Q: The target is an Hpt domain-containing protein from Pacificibacter, with this sequence: MINKKHSQTAIEQKLAQTLERTKQRFIVDLNHKIAEIETIQILIQNETERQNALARLAFITHRFSGIAATLGLQSIGDCAAEIEQQIASFIQTPTQLSILSGRIEKLLDLMEDAIVKAL

The starting nanobody, numbered sequentially along its chain, is: QVQLVESGGGSVQPGESLRLSCQASGRLSSFSSMAWYRQAPGKQRELVARIRRSGSLSYGDSAWGRFTISRDNTRNTVYLQMTSLNVEDTAVYYCNGRLATDDDDDDPNLYWGRGTQVTVSS

Computed backbone of the complex, before any changes:
């Protein structure tokens, strides 16, 4: 029979293992999303493709902003939230598009750094 | 079978300059990004500079204003020009590349050189 103190330690170890596996799966997802986001960055420069590409980017950044901080990746979550906010405010001018492109470059940089550090 | 080979490290005095080179065994256009990282004794590896396939540049805090990353696609080489070196820049400098793969596997496709030592001593 496991005493209460021993059971609590085992539960804590299992939770830590689950969180680490979740983080590793998220890191794999970052690897796949880099290529998609790079494609989006090209597509937003094309007026015909822009709205579909922004919708896809909003979906990705919404997911990142919802989970990244919990996994210890606060800077990715914060940057994603900034991008999501900008998309929600509509992008109509070349200056707004330039600001968005810079934020996308920052997000990509943070994603690559997270992948490097996880190894 | 990607290989990255650094060169150009050495010992210099404070205030001097060095240029590091990283030669890739394949075409540089195959990488989505190339970067220099460094690791000083007892410290975590840190980003120095990154150049993306798009041409976009990023610099780590310690490198800002003093170091410049560049590439020469015809020579398959990425450079780090370091100026105004100080003792805190003493570290092993590593070249890093991430392949722009069309593969959909789960591996991150990161490649590292062996590193080149930079020592700054007064």
């Amino acid at each position: 029979m496991i005493n209460k103190k021993h059971s609590q330690t085992a539960i804590e170890q299992k939770l830590a293992q689950t969180l680490e596996r979740t983080k590793q799966r998220f890191i794999v997802d970052l690897n796949h999303k880099i290529a998609e986001i790079e494609t989006i960055q090209i597509l937003i420069q094309n007026e015909t493709e822009r709205q579909n590409a922004l919708a896809r980017l909003a979906f990705i950044t919404h997911r990142f902003s919802g989970i990244a901080a919990t996994l210890g990746l606060q800077s990715i979550g914060d940057c994603a939230a900034e991008i999501e906010q900008q998309i929600a405010s509509f992008i109509q001018t070349p200056t707004q598009l330039s600001i968005l492109s810079g934020r996308i470059e920052k997000l990509l940089d943070l994603m690559e750094d997270a992948i490097v550090k996880a190894l | 079978q990607v290989q990255l080979v650094e060169s150009g490290g050495g010992s210099v005095q404070p205030g001097e300059s060095l240029r590091l080179s990283c030669q890739a065994s394949g075409r540089l256009s195959s990488f989505s990004s190339m970067a220099w990282y460094r690791q000083a004794p007892g410290k975590q590896r840190e980003l120095v500079a990154r150049i993306r396939r798009s041409g976009s540049l990023s610099y780590g805090d310690s490198a800002w204003g003093r170091f410049t990353i560049s590439r020469d696609n015809t020579r398959n080489t990425v450079y780090l020009q370091m100026t105004s070196l100080n003792v805190e820049d003493t570290a092993v400098y590593y070249c890093n590349g991430r392949l722009a793969t069309d593969d959909d596997d789960d591996d991150p496709n990161l490649y590292w050189g062996r590193g080149t030592q930079v020592t700054v001593s007064s």

A: All structures and binding effects here are computed, and none has been checked by experiment.

Q: What does R53N/P108G do in the binder's CDR2 and CDR3?

A: Predicted affinity is about unchanged, so the starting sequence remains the working design. Neither Arg53 nor Asn53 makes a steady contact. Pro108 rests against target Ile115 and Leu119, and glycine gives that up, suggesting that this hydrophobic contact is dispensable.

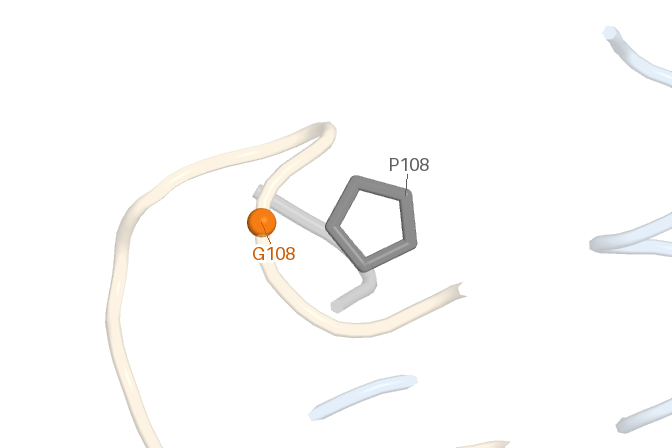
P108G is shown with the old binder laid onto the new pose and no target residue close enough to draw; close-ups color old side chains gray, new ones orange and target residues blue. These views use one predicted model apiece and draw its polar contacts as dashes; some don't hold up in repeat predictions, and the text doesn't count them.

Q: How does R50G/S56P fare, both in CDR2?

A: It brings a large predicted loss and is set aside. Binder Arg50 forms salt bridges with target Asp109 and Glu112, while Ser56 hydrogen-bonds to target Glu105. The candidate cannot be placed reliably, but losing a positive charge and a hydroxyl beside these acids is a plausible cause.

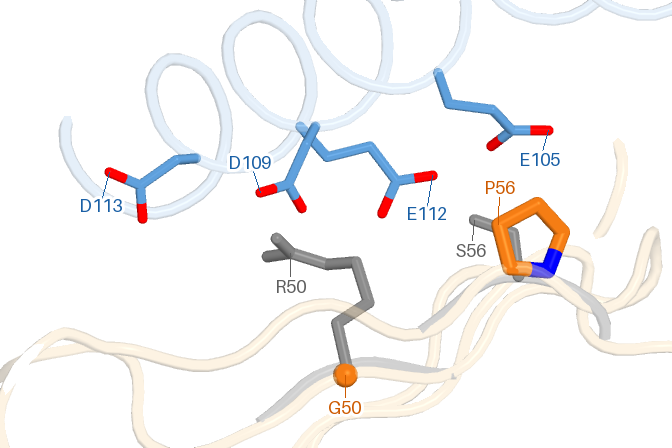
R50G/S56P is laid onto the earlier pose, with target Glu105, Asp109, Glu112 and Asp113.

Q: What about R52F/D107L, in CDR2 and CDR3?

A: Predicted affinity falls, and the working design stays. Binder Arg52 pairs with target Glu105, Asp109 and Glu112 and hydrogen-bonds to the backbone of Leu108; binder Asp107 bonds through its backbone to target Asn31. The new pose is uncertain, though phenylalanine can supply none of arginine's salt bridges.

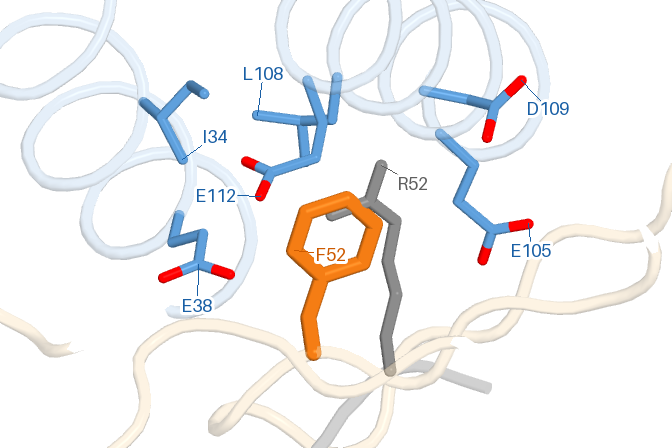
R52F is shown with target Ile34, Glu38, Glu105, Leu108, Asp109 and Glu112.

Q: And D105N/D107T, within CDR3?

A: Predicted binding holds about level, and neither substitution is kept. The two aspartates make backbone hydrogen bonds to target His32 and Asn31, while their replacements have no steady partners. Binder Arg50 also loses its bridge to Glu112, and Arg52 its bond to Leu108. The contacts do not explain why this costs so little.

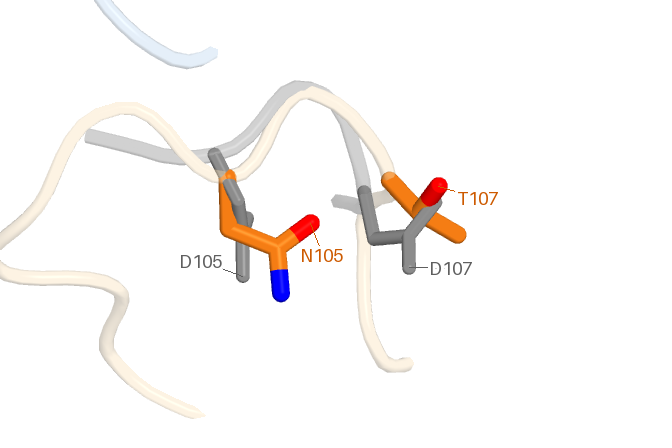
D105N/D107T is shown with no target residue near enough to draw.

Q: What comes of S29D/L57R, in CDR1 and CDR2?

A: There is no appreciable predicted change, so the working design stands. Neither binder position engages the target steadily before or after, which may be why both tolerate a new charge.

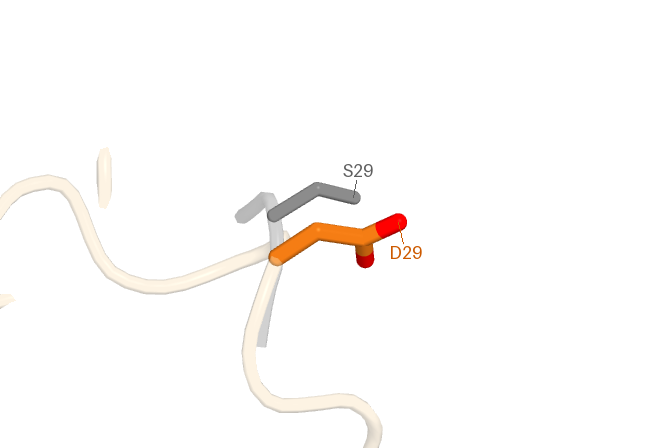
S29D is shown without any target residue in drawing range.

Q: How does R50V/D105H, in CDR2 and CDR3, compare?

A: This candidate is predicted to bind far worse and is dropped. No dependable pose emerges. Valine cannot reproduce Arg50's bridges to target Asp109 and Glu112. Since binder Asp105 and its backbone bond to His32 seemed expendable earlier, the arginine is the likelier cause, although histidine could contribute.

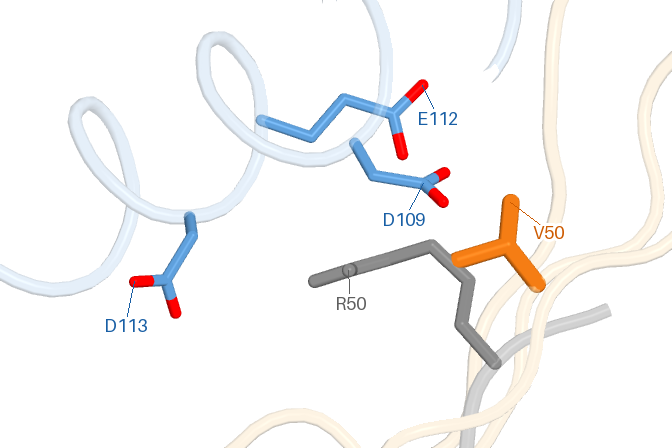
R50V is shown with target Asp109, Glu112 and Asp113.

Q: What happens with R98T/P108L in CDR3?

A: Predicted affinity falls sharply, and the pair is discarded. Binder Arg98 hydrogen-bonds to target Asn31, lies against Ile34 and forms a salt bridge with Glu112. The new contacts cannot be trusted, but threonine probably lacks the reach for those roles. Leucine replacing Pro108, beside target Ile115 and Leu119, may also matter.

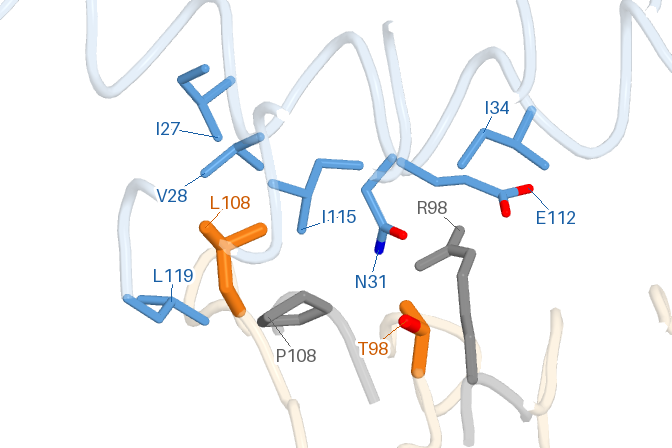
R98T/P108L is shown with target Ile27, Val28, Asn31, Ile34, Glu112, Ile115 and Leu119.

Q: What does S58A/T101I do in CDR2 and CDR3?

A: It gives a predicted gain and becomes the working design. Binder Ser58 hydrogen-bonds to target Asp109, whereas alanine simply sits against it. Position 101 has no steady contact either way. Arg52's bond to Leu108 and Arg98's bridge to Glu112 disappear too, so the contacts leave the gain unexplained.

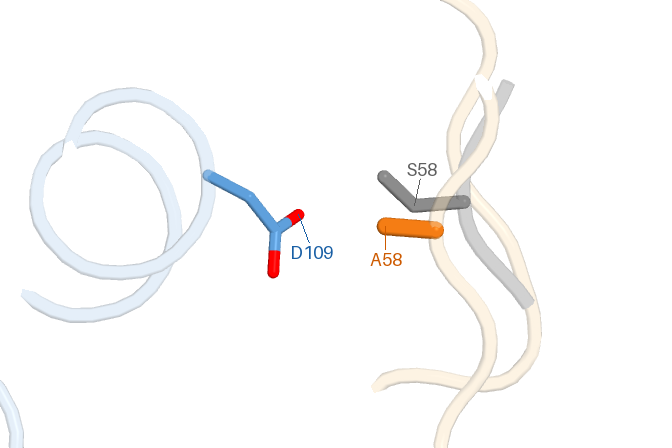
S58A is shown with target Asp109.

Q: What about S54D/R98L, in the same loops?

A: The predicted loss is large, so neither carries forward. In the working design, binder Ser54 hydrogen-bonds to target Glu105, and Arg98 bonds to Asn31 while touching Ile34 and Glu112. The candidate's pose is unresolved. Aspartate could repel Glu105, and leucine's side chain cannot make hydrogen bonds, so either may be responsible.

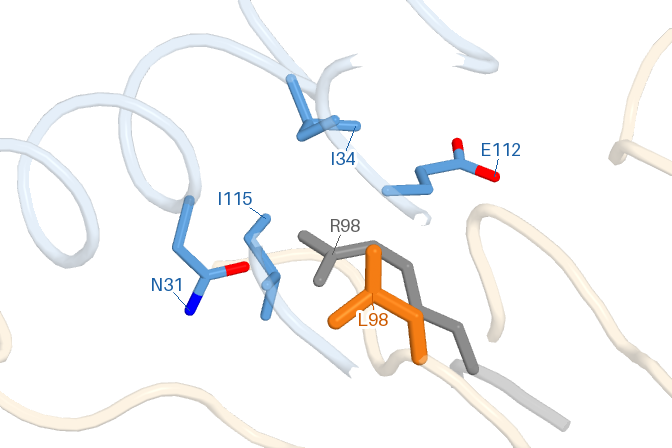
R98L is shown with target Asn31, Ile34, Glu112 and Ile115.

Q: How does D103T/N109H fare in CDR3?

A: Predicted affinity rises, and both substitutions join the working design. Binder position 103 only grazes target His32 before and after, and position 109 has no steady partner. Shedding a negative charge might help against this acidic surface, but the contacts offer no clear reason.

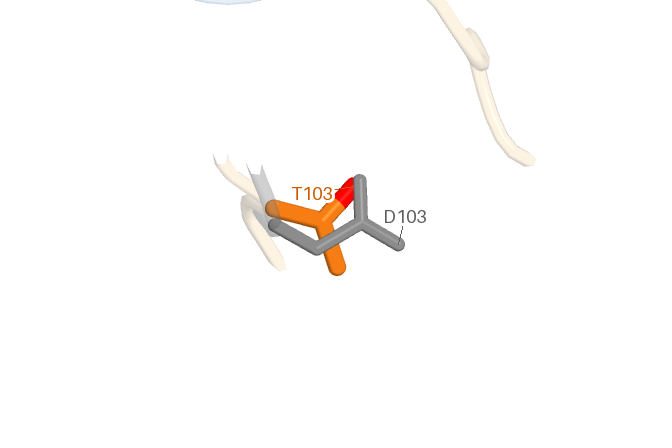
D103T is shown with no target residue close enough to include.

Q: And S56N/L110G, in CDR2 and CDR3?

A: It is predicted to bind much worse and is not kept. Binder Asn56 retains serine's contact with target Glu105 and adds a hydrogen bond, while Gly110 loses leucine's light touch on Ile115, Val116 and Leu119. Binder Ser32 and His109 gain contacts, but Ala58, Arg98 and Asp102 each lose one. Glycine may loosen CDR3, though the pair does not isolate that effect.

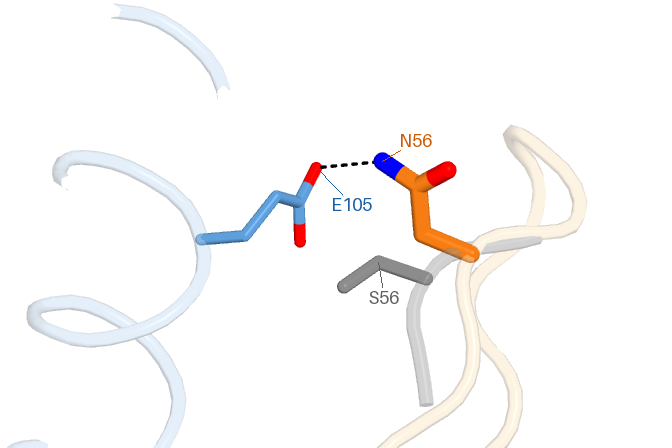
S56N is shown with target Glu105.

Q: What is the result of R98N/P108Q in CDR3?

A: A large predicted loss leaves the working design in place. Binder Asn98 hydrogen-bonds to target Asn31 and Glu112 but lacks arginine's contact with Ile34. Gln108 loses proline's faint contacts, and binder Asp102 comes away from target His32 and Ala35. Together with the threonine and leucine candidates, this suggests that position 98 needs arginine's combination of length and charge.

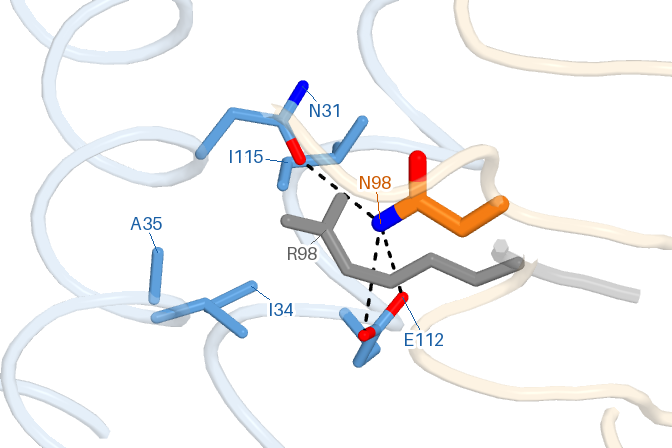
R98N is shown with target Asn31, Ile34, Ala35, Glu112 and Ile115.

Q: What about S33G/D102N, in CDR1 and CDR3?

A: Predicted affinity drops steeply, and the candidate is set aside. Binder Ser33 hydrogen-bonds to target Glu112, while Asp102 bonds to His32 and touches Ala35. Neither replacement holds a steady contact, and the arginines' salt bridges rearrange. The hydroxyl, the carboxylate or both seem to be important.

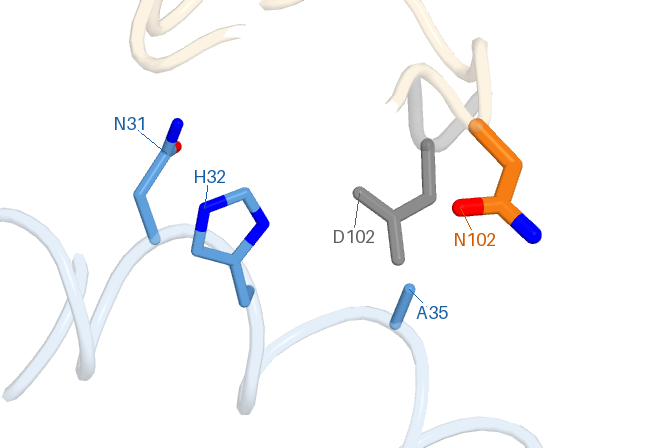
D102N is shown with target Asn31, His32 and Ala35.

Q: How does R52I/D105N, in CDR2 and CDR3, turn out?

A: It is predicted to bind far worse, so the working design stays. Binder Arg52 now bridges target Glu38, Glu105 and Glu112, which isoleucine cannot do. No reliable pose is available. Asn105 was tolerated in an earlier pair despite losing the backbone bond to His32, pointing to the arginine as the probable cause.

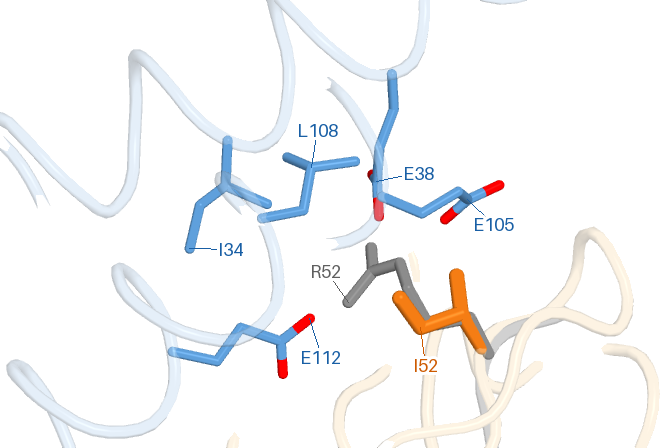
R52I is laid onto the earlier pose, with target Ile34, Glu38, Glu105, Leu108 and Glu112.

Q: What does I101G/P108G do in CDR3?

A: The pair yields a predicted gain and enters the working design. Binder Gly101 brushes target Ala35 and Glu38, where isoleucine had no steady contact, and Gly108 gives up proline's marginal contacts. Binder Ser32 gains a hydrogen bond to target Glu38, Arg50 bonds to the backbone of target Asp109, and binder His109 meets Asn31. A more flexible loop may settle better, but neither glycine can be credited alone.

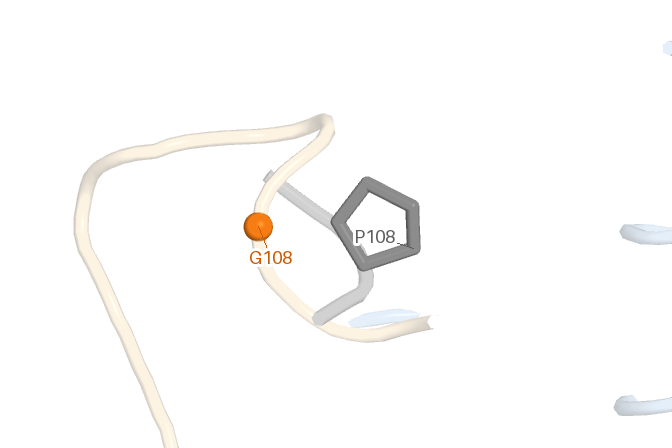
P108G is shown with the old binder laid onto the new pose and no target residue within drawing range.

Q: And R52Y/S54G, in CDR2?

A: Predicted affinity falls a long way, and both substitutions are dropped. The pose is uncertain, but tyrosine lacks Arg52's charge for the three target glutamates, and glycine lacks Ser54's hydroxyl for Glu105. As with phenylalanine and isoleucine, hydrophobic bulk appears to be a poor substitute here.

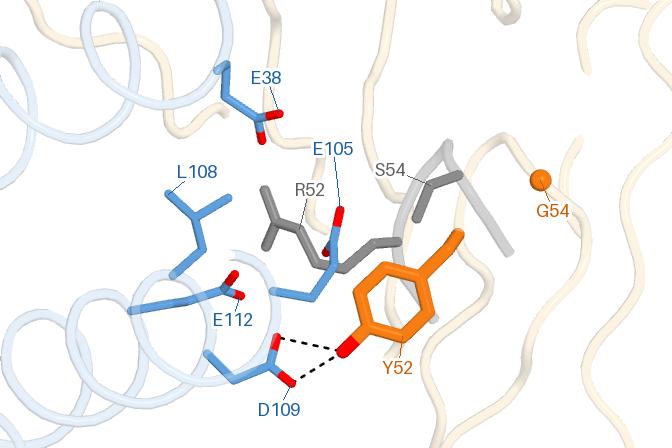
R52Y/S54G is shown with target Glu38, Glu105, Leu108, Asp109 and Glu112.

Q: Which design is best overall?

A: The one carrying S58A/T101G/D103T/P108G/N109H, which has a confidently modeled interface and is predicted to bind far better than the start: QVQLVESGGGSVQPGESLRLSCQASGRLSSFSSMAWYRQAPGKQRELVARIRRSGSLAYGDSAWGRFTISRDNTRNTVYLQMTSLNVEDTAVYYCNGRLAGDTDDDDGHLYWGRGTQVTVSS

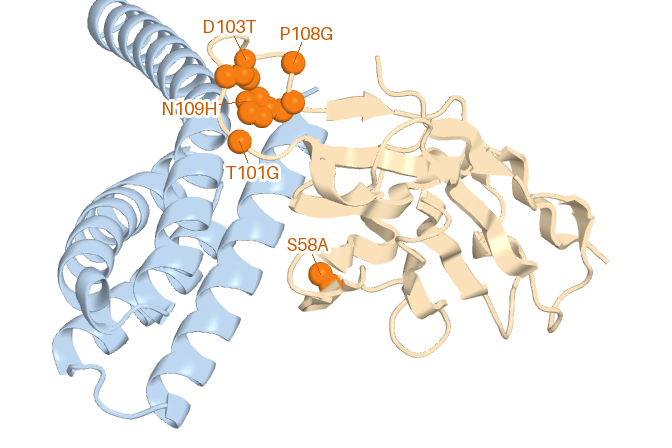
The final complex shows the target in pale blue, the binder in pale orange and side chains differing from the start as orange spheres.

Q: What does this target want from a binder?

A: The predictions favor long, positive side chains against its acidic helical surface. Binder Arg50 pairs with target Glu112, Arg52 spans Glu38, Glu105 and Glu112, and Arg98 reaches Asn31, Ile34 and Glu112. Every candidate replacing one of them has lower predicted affinity, though always alongside another substitution.

Around that core, the models favor small hydroxyl side chains: binder Ser32, Ser33 and Ser54 bond to target Glu38, Glu112 and Glu105, respectively. Binder Asp102 meets target His32, and the framework's Tyr37 and Trp112, never varied, cover target Val116, with the tyrosine also bonding to Asp113. Alanine at binder position 58 and glycines at 101 and 108 suit the predicted fit. The changes to avoid are neutral replacements for the three arginines and, more tentatively, an acid beside target Glu105 or the loss of binder Ser33, Asp102 or Leu110.